Q: The target is thymidylate kinase from Brucella melitensis biotype 1: MSGLFITFEGGEGAGKSTQIALLASHLRNHGFDPVITREPGGSPGAEAIRHVILSGNAETYGPAMEALLFAAARADHVDQLIRPTLAEGRIVLCDRFIDSSRAYQGVTGNLDATYMAAIERIAIDGAMPDLTLVLDICAERGLSRAGKRRGSDTADRFEKEDIAVHEARRQAFLEIARQEPARCKVIDADRSQEKIADEIRSVVDTILTEKGLL

The starting minibinder is: GKEQRKKDKKRFDRVAKRTARRFKNIIDKAEELFGDSDDPDMKLSLANKEKIYKELLKFLLDFFEEVLDAKDAGDPKYDYRYEE

Predicted structure:
């Protein structure tokens, strides 16, 4: 693929959407035209599956069904938006992707790792991120931030879970990054937005320079 | 209008069927790879695959009817844009 596929991962309240917006602005100032997207969602089929998942309507079929729904959403998102955008030579900035399924459905959902790896490979069909930014903050701080952003809105099914589950997901993201250091970069998200953005820009500018794009 | 809604419905029906087919293909691959699994959640999902496929297709079709109704009413309830 000729473009650059960057994903943002991390638990609730890690600041992914803010940092994506800041990175996109930086890239536009340097003449790039990034596409911002998110999962589950980003294509009409994936948005439809997102509503099924977030409403809780599929919970009665169990965590394996939920993992399959995320994979189906991802396959549609990849085929309808991500792959075509990358083929144009553009940059994709995606809020959550494969590592969220590994952390949310795989680790805290207690699903077989071989099963998770197989459905991941099928869904992405070679569209692996070039860089994954893992925004790391302890679960307590992340949930506090998520609660403030949500205000009076109802918490979704994932935000309602115990703090121990959220901390387990955080550790899953950190373990993924440890296992795949060529793709993943852990960013300390318990800092000011400006310091986080500066580090992200430095990482991304390095990759762009290495690819001869900057 | 009424003619634009018909065009949008045809498009969304195709999207719903394509999406359900992607889901079915993933289930078929999971069954091929893990049909002998002792995992009770995997067993339950595979045993009910045709029922689950039909229910997903219905959910997707119903969801897109809600999108069409919202568009007709000028309601921005459902957002497919990529900003947040």
């Amino acid at each position: 693929m000729s473009g650059l596929f960057i994903t943002f991962e991390g638990g609730e309240g890690a600041g992914k959407s803010t940092q994506i917006a800041l990175l996109a602005s930086h890239l536009r100032n340097h003449g790039f035209d990034p596409v911002i997207t998110r999962e589950p969602g980003g294509s009409p089929g994936a948005e439809a599956i997102r509503h099924v998942i977030l409403s809780g309507n599929a919970e009665t079929y169990g965590p394996a069904m939920e993992a399959l729904l995320f994979a189906a959403a991802r396959a549609d998102h990849v085929d309808q938006l991500i792959r075509p955008t990358l083929a144009e030579g553009r940059i994709v900035l995606c809020d959550r992707f494969i590592d969220s399924s590994r952390a949310y459905q795989g680790v805290t959902g207690n699903l077989d790792a071989t099963y998770m790896a197989a459905i991941e490979r099928i869904a992405i069909d070679g569209a692996m991120p070039d860089l994954t930014l893992v925004l790391d903050i302890c679960a307590e701080r992340g949930l506090s931030r998520a609660g403030k952003r949500r205000g009076s809105d109802t918490a979704d099914r994932f935000e309602k879970e115990d703090i121990a589950v959220h901390e387990a997901r955080r550790q899953a993201f950190l373990e993924i990054a440890r296992q795949e250091p060529a793709r993943c970069k852990v960013i300390d998200a318990d800092r000011s937005q400006e310091k986080i953005a500066d580090e992200i820009r430095s990482v991304v500018d390095t990759i762009l320079t290495e690819k001869g794009l900057l | 209008g009424k003619e634009q809604r018909k065009k949008d419905k045809k498009r969304f029906d195709r999207v719903a069927k394509r999406t359900a087919r992607r889901f079915k293909n993933i289930i078929d691959k999971a069954e091929e790879l893990f049909g002998d699994s002792d995992d009770p959640d995997m067993k339950l999902s595979l045993a009910n695959k045709e029922k689950i496929y039909k229910e997903l297709l219905k959910f997707l079709l119903d969801f897109f009817e809600e999108v069409l109704d919202a568009k007709d009413a000028g309601d921005p309830k459902y957002d497919y844009r990529y900003e947040e």

A: Every structure and binding effect here is predicted by a model, not measured.

Q: What happens in the first trial, Arg18Tyr + Arg22Tyr in the binder's first helix?

A: The starting design has no reliable placement on the target, so neither arginine has assignable contacts. The variant ranks lower, and the start remains the baseline. The placement is still uncertain, leaving no structural explanation.

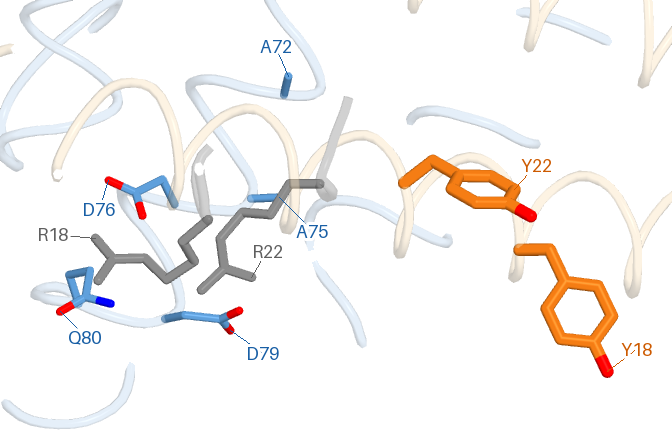
Arg18Tyr + Arg22Tyr near target Asp76, Asp79 and Gln80, with old side chains gray, new ones orange and target residues blue. Dashes in these pictures mark polar contacts in a single prediction; the text counts only contacts that most of the models share.

Q: And Asp41Ser, in helix 2?

A: Asp41 likewise has no defined partners. Predicted affinity increases greatly, making this the baseline. The binder now adopts a definite pose, although Ser41 makes no consistent target contact. The benefit may come from shedding an unfavorable negative charge.

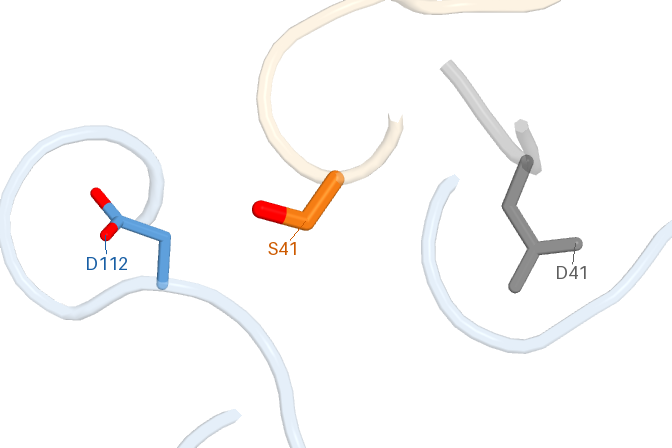
Asp41Ser beside target Asp112.

Q: What about its neighbor, Met42Leu?

A: Met42 rests against target Asp112. The ranking is essentially unchanged, so methionine stays. Leucine lies against target Ala64 and Tyr115, suggesting that either hydrophobic side chain is acceptable.

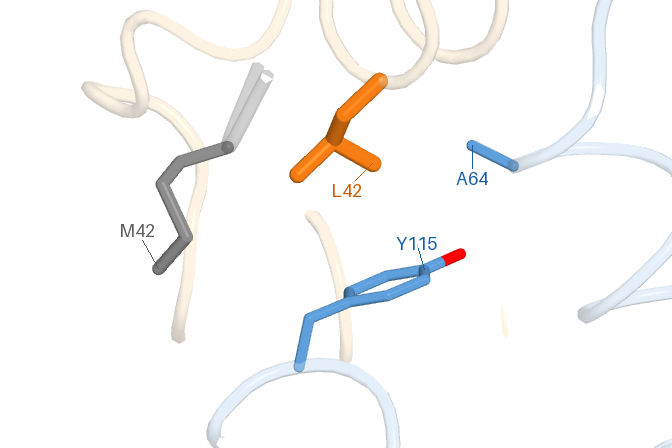
Met42Leu with target Ala64 and Tyr115.

Q: How does Arg22Lys + Phe23Lys + Arg81His fare?

A: In helix 1, Arg22 forms salt bridges with target Asp76 and Asp79, while Phe23 nestles among target Met65, Leu68, Leu69 and Ala72. Arg81, in helix 3, sits near the similarly charged target Arg38. The calculation strongly disfavors this combination, and the pose becomes uncertain. Putting lysine into Phe23's hydrophobic patch is a plausible cause, but the trial cannot separate the mutations.

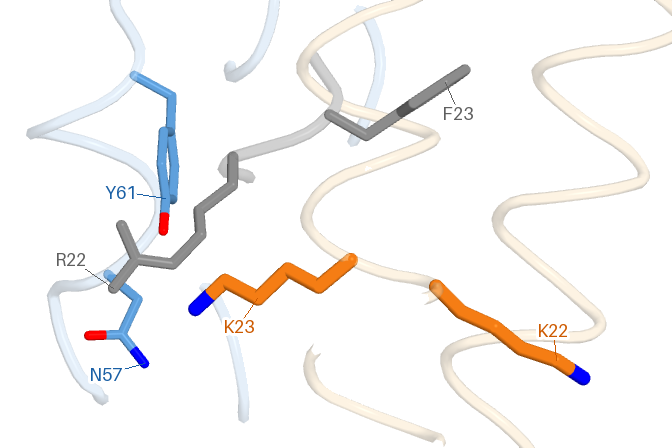
Arg22Lys + Phe23Lys, shown with target Asn57 and Tyr61.

Q: What does Phe63His do?

A: Phe63, in helix 2, contacts target Ala48 and His51. Histidine outperforms it in silico and is carried forward. It keeps both partners, while binder Arg81 gains contact with target Arg38 and Glu47, and binder Tyr82 with target Ala48. A smaller, more polar ring may let these nearby residues settle closer.

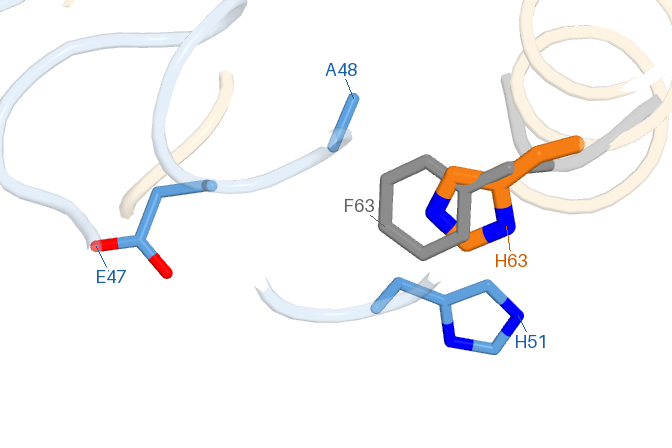
Phe63His beside target Glu47, Ala48 and His51.

Q: And Ile52Val, on the same helix?

A: Ile52 sits against target Tyr61 and Met65. Predicted affinity decreases sharply, and no dependable pose remains. Valine is only one carbon smaller, so this hydrophobic spot seems to need filling closely.

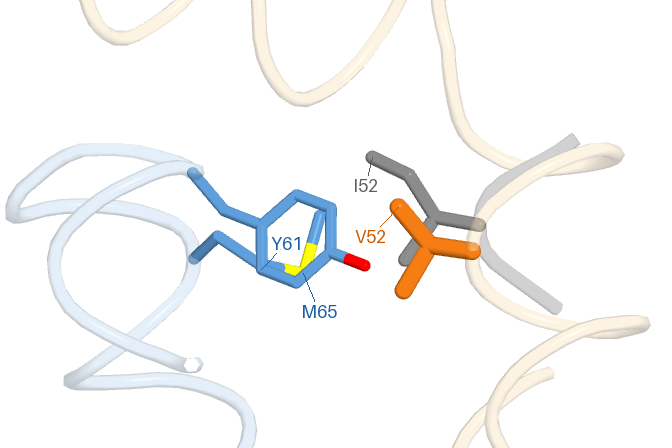
Ile52Val with target Tyr61 and Met65.

Q: What comes of Glu55Ile + His63Ser + Glu84Leu?

A: Glu55, in helix 2, hydrogen-bonds to target Tyr61, His63 meets target Ala48 and His51, and the terminal Glu84 grazes target Pro44. The variant ranks far lower and cannot be placed reliably. Losing both a hydrogen bond and a ring's packing could explain this, though individual effects are unknown.

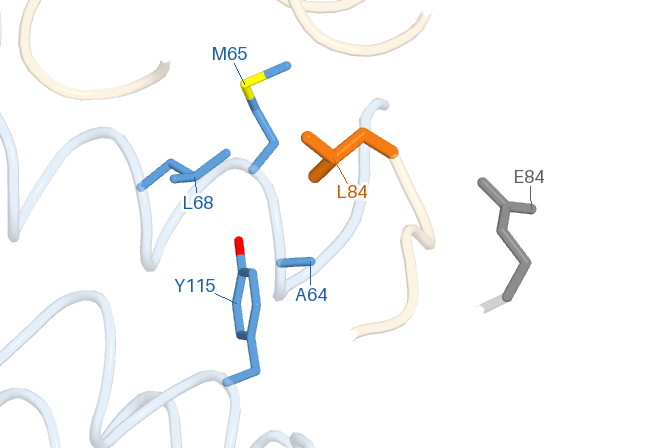
Glu84Leu, shown with target Ala64, Met65, Leu68 and Tyr115.

Q: What about Leu33Tyr, in helix 1?

A: Leu33 only brushes target Ala118. The mutation underperforms in silico and is dropped. Tyrosine reaches target Ala118, Arg121 and Ile122 and hydrogen-bonds to that arginine, so the contacts do not explain the decline.

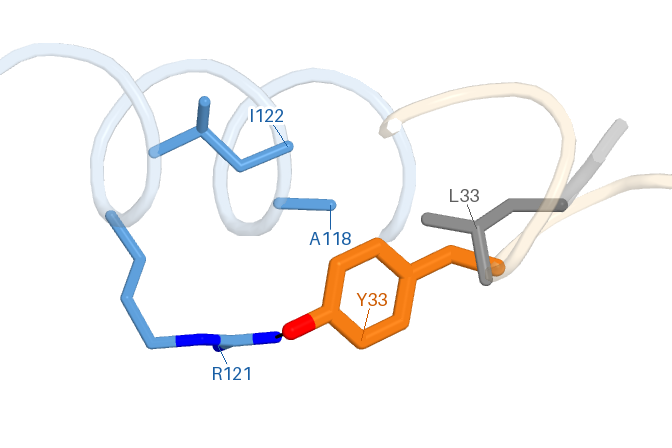
Leu33Tyr near target Ala118, Arg121 and Ile122.

Q: How does Phe59Glu compare with the baseline?

A: Phe59, in helix 2, lies across target His51 and Val52. Glutamate is heavily disfavored by the calculation, and the placement becomes uncertain. In this baseline, trading aromatic packing for a charge may cost more than the remaining interface can absorb.

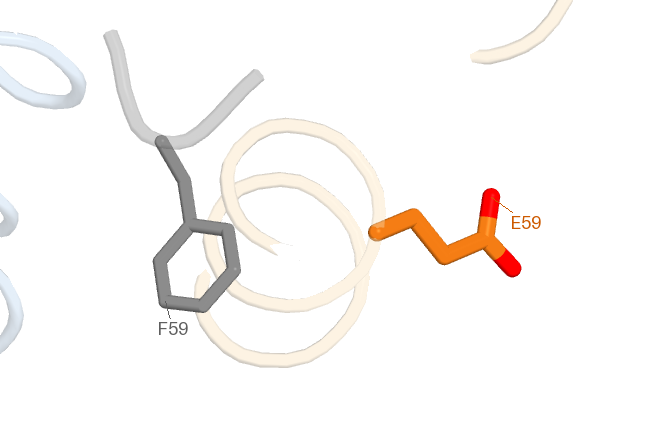
Phe59Glu, with no target residue close enough to draw.

Q: And Glu55Ile + Glu84Met?

A: Glu55 has its hydrogen bond to target Tyr61, and Glu84 its faint contact with target Pro44. The pair probably ranks lower, so the baseline stands. Met84 reaches target Leu81, but Ile55 scarcely meets the tyrosine. The lost hydrogen bond may outweigh any added packing.

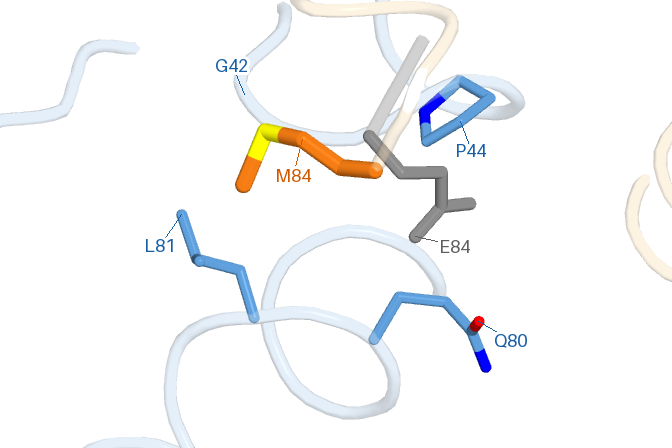
Glu84Met among target Gly42, Pro44, Gln80 and Leu81.

Q: What happens with Ser45Val + Glu84Met?

A: Ser45, in helix 2, touches target Met65, and Glu84 again skims target Pro44. Predicted affinity increases greatly, and both mutations enter the baseline. Val45 covers target Ala64 and Met65, and Met84 contacts target Leu81. Binder Ser41 and Met42 also gain contact with target Gly62 and Ala64, respectively. Valine plausibly suits this nonpolar surface better than serine, although neither mutation is tested alone.

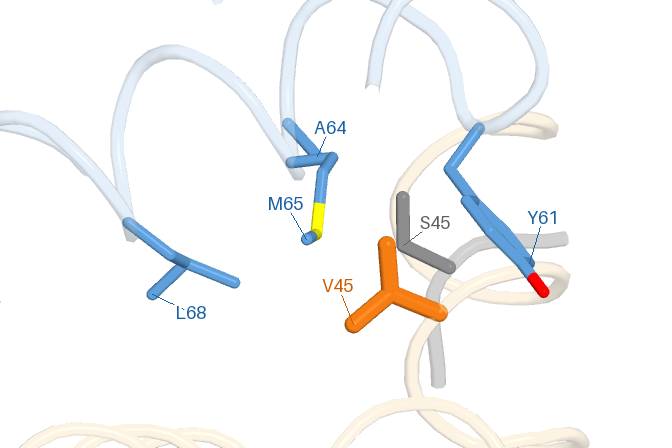
Ser45Val with target Tyr61, Ala64, Met65 and Leu68.

Q: What does Arg22Tyr do by itself?

A: Arg22 lies against target Ala75 and pairs with target Asp76 and Asp79. The variant ranks about level, and arginine is retained. Tyrosine still touches these residues, adds target Ala72 and hydrogen-bonds to target Asp79. Together with new packing by binder Ile26 and Ile27, that may offset the missing salt bridges.

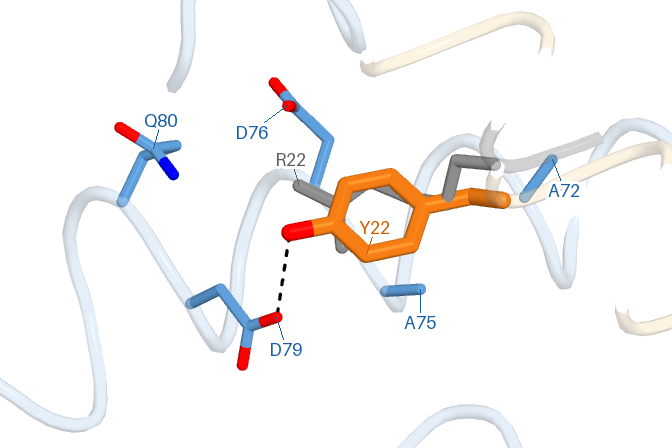
Arg22Tyr near target Ala72, Ala75, Asp76 and Asp79.

Q: How about Lys29Val + Phe59Glu + Arg81Leu?

A: Lys29, in helix 1, touches target Ile122, and Phe59 now contacts target His51, Val52 and Asn57. Arg81 forms a salt bridge with target Glu47 but lies against the positive target Arg38. The combination outperforms the baseline in silico and replaces it.

Val29 keeps target Ile122, Glu59 keeps only target Val52, and Leu81 rests on target Glu47. Like-charge pairings disappear between binder position 81 and target Arg38, and between binder Asp79 and target Glu47. That relief, or the previously added Val45 and Met84, may explain why Phe59Glu is now tolerated, but nothing shows that the glutamate itself helps.

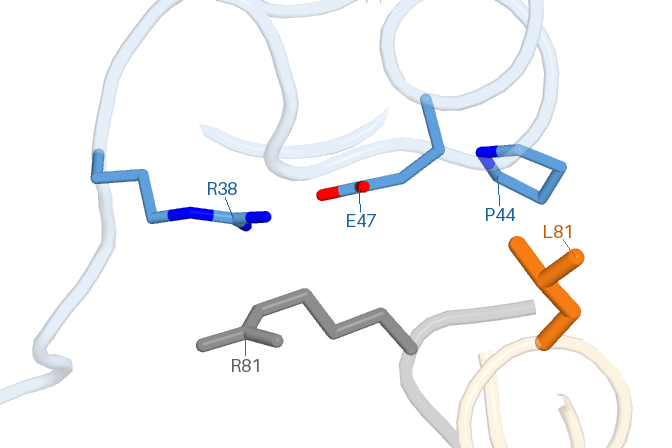
Arg81Leu with target Arg38, Pro44 and Glu47.

Q: What follows from Arg18Thr + Leu81Arg + Met84Asn?

A: Arg18 makes a salt bridge with target Asp76 and a hydrogen bond to target Gln80. Leu81 touches target Glu47, and Met84 now lies along target Gly42, Ser43, Pro44 and Glu47. Predicted affinity decreases slightly, so none of the mutations is kept. Thr18 and Asn84 lack stable contacts, and Arg81 again approaches target Arg38. New contacts from binder Tyr82 to target Pro44 and Glu47 may soften these costs.

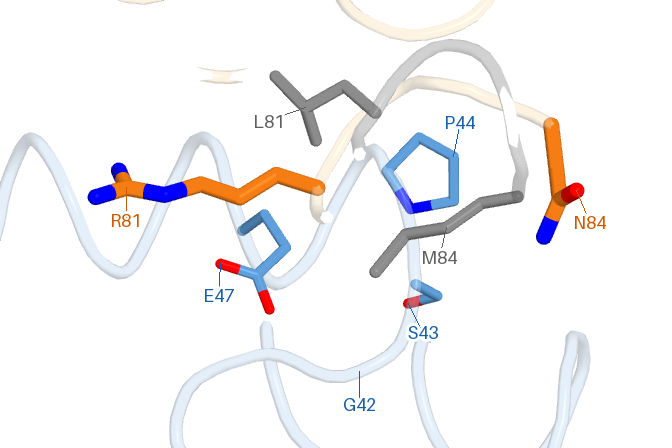
Leu81Arg + Met84Asn near target Gly42, Ser43, Pro44 and Glu47.

Q: And Ile27Ala, in helix 1?

A: Ile27 makes only glancing contact with target Leu68. The calculation shows no real preference, so isoleucine stays. Alanine grazes the same residue, and contacts gained and lost elsewhere may cancel out.

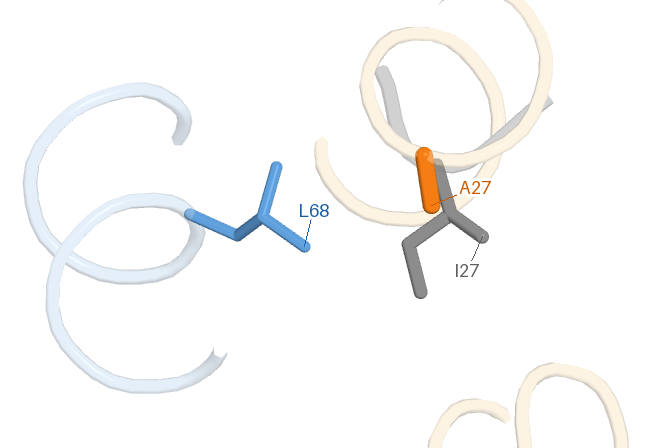
Ile27Ala beside target Leu68.

Q: Which design ranks highest overall?

A: The one carrying Lys29Val + Asp41Ser + Ser45Val + Phe59Glu + Phe63His + Arg81Leu + Glu84Met ranks far above the start, with a confidently predicted interface. Its sequence is: GKEQRKKDKKRFDRVAKRTARRFKNIIDVAEELFGDSDDPSMKLVLANKEKIYKELLKELLDHFEEVLDAKDAGDPKYDYLYEM

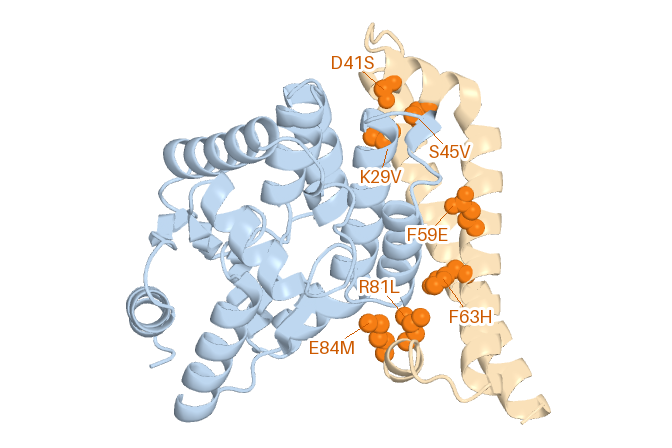
The final complex, with the target pale blue, the binder pale orange and side chains that differ from the start as orange spheres.

Q: What does this target want from a binder?

A: The predictions favor close hydrophobic packing around target Met65, supplied by binder Phe23, Val45 and Ile52, with binder Glu55 hydrogen-bonding to target Tyr61. Binder Arg18 and Arg22 complement target Asp76 and Asp79, although tyrosine serves about equally at 22. Elsewhere on the binder, they favor a small neutral serine at 41, histidine at 63 against target Ala48 and His51, and, less certainly, nonpolar side chains at 81 and 84 near target Glu47.

They argue against aspartate at binder position 41, a shorter side chain at 52, tyrosine at 33 and probably a charge at 23. Glutamate at 59 is risky, as its predicted effect appears to depend on the rest of the interface.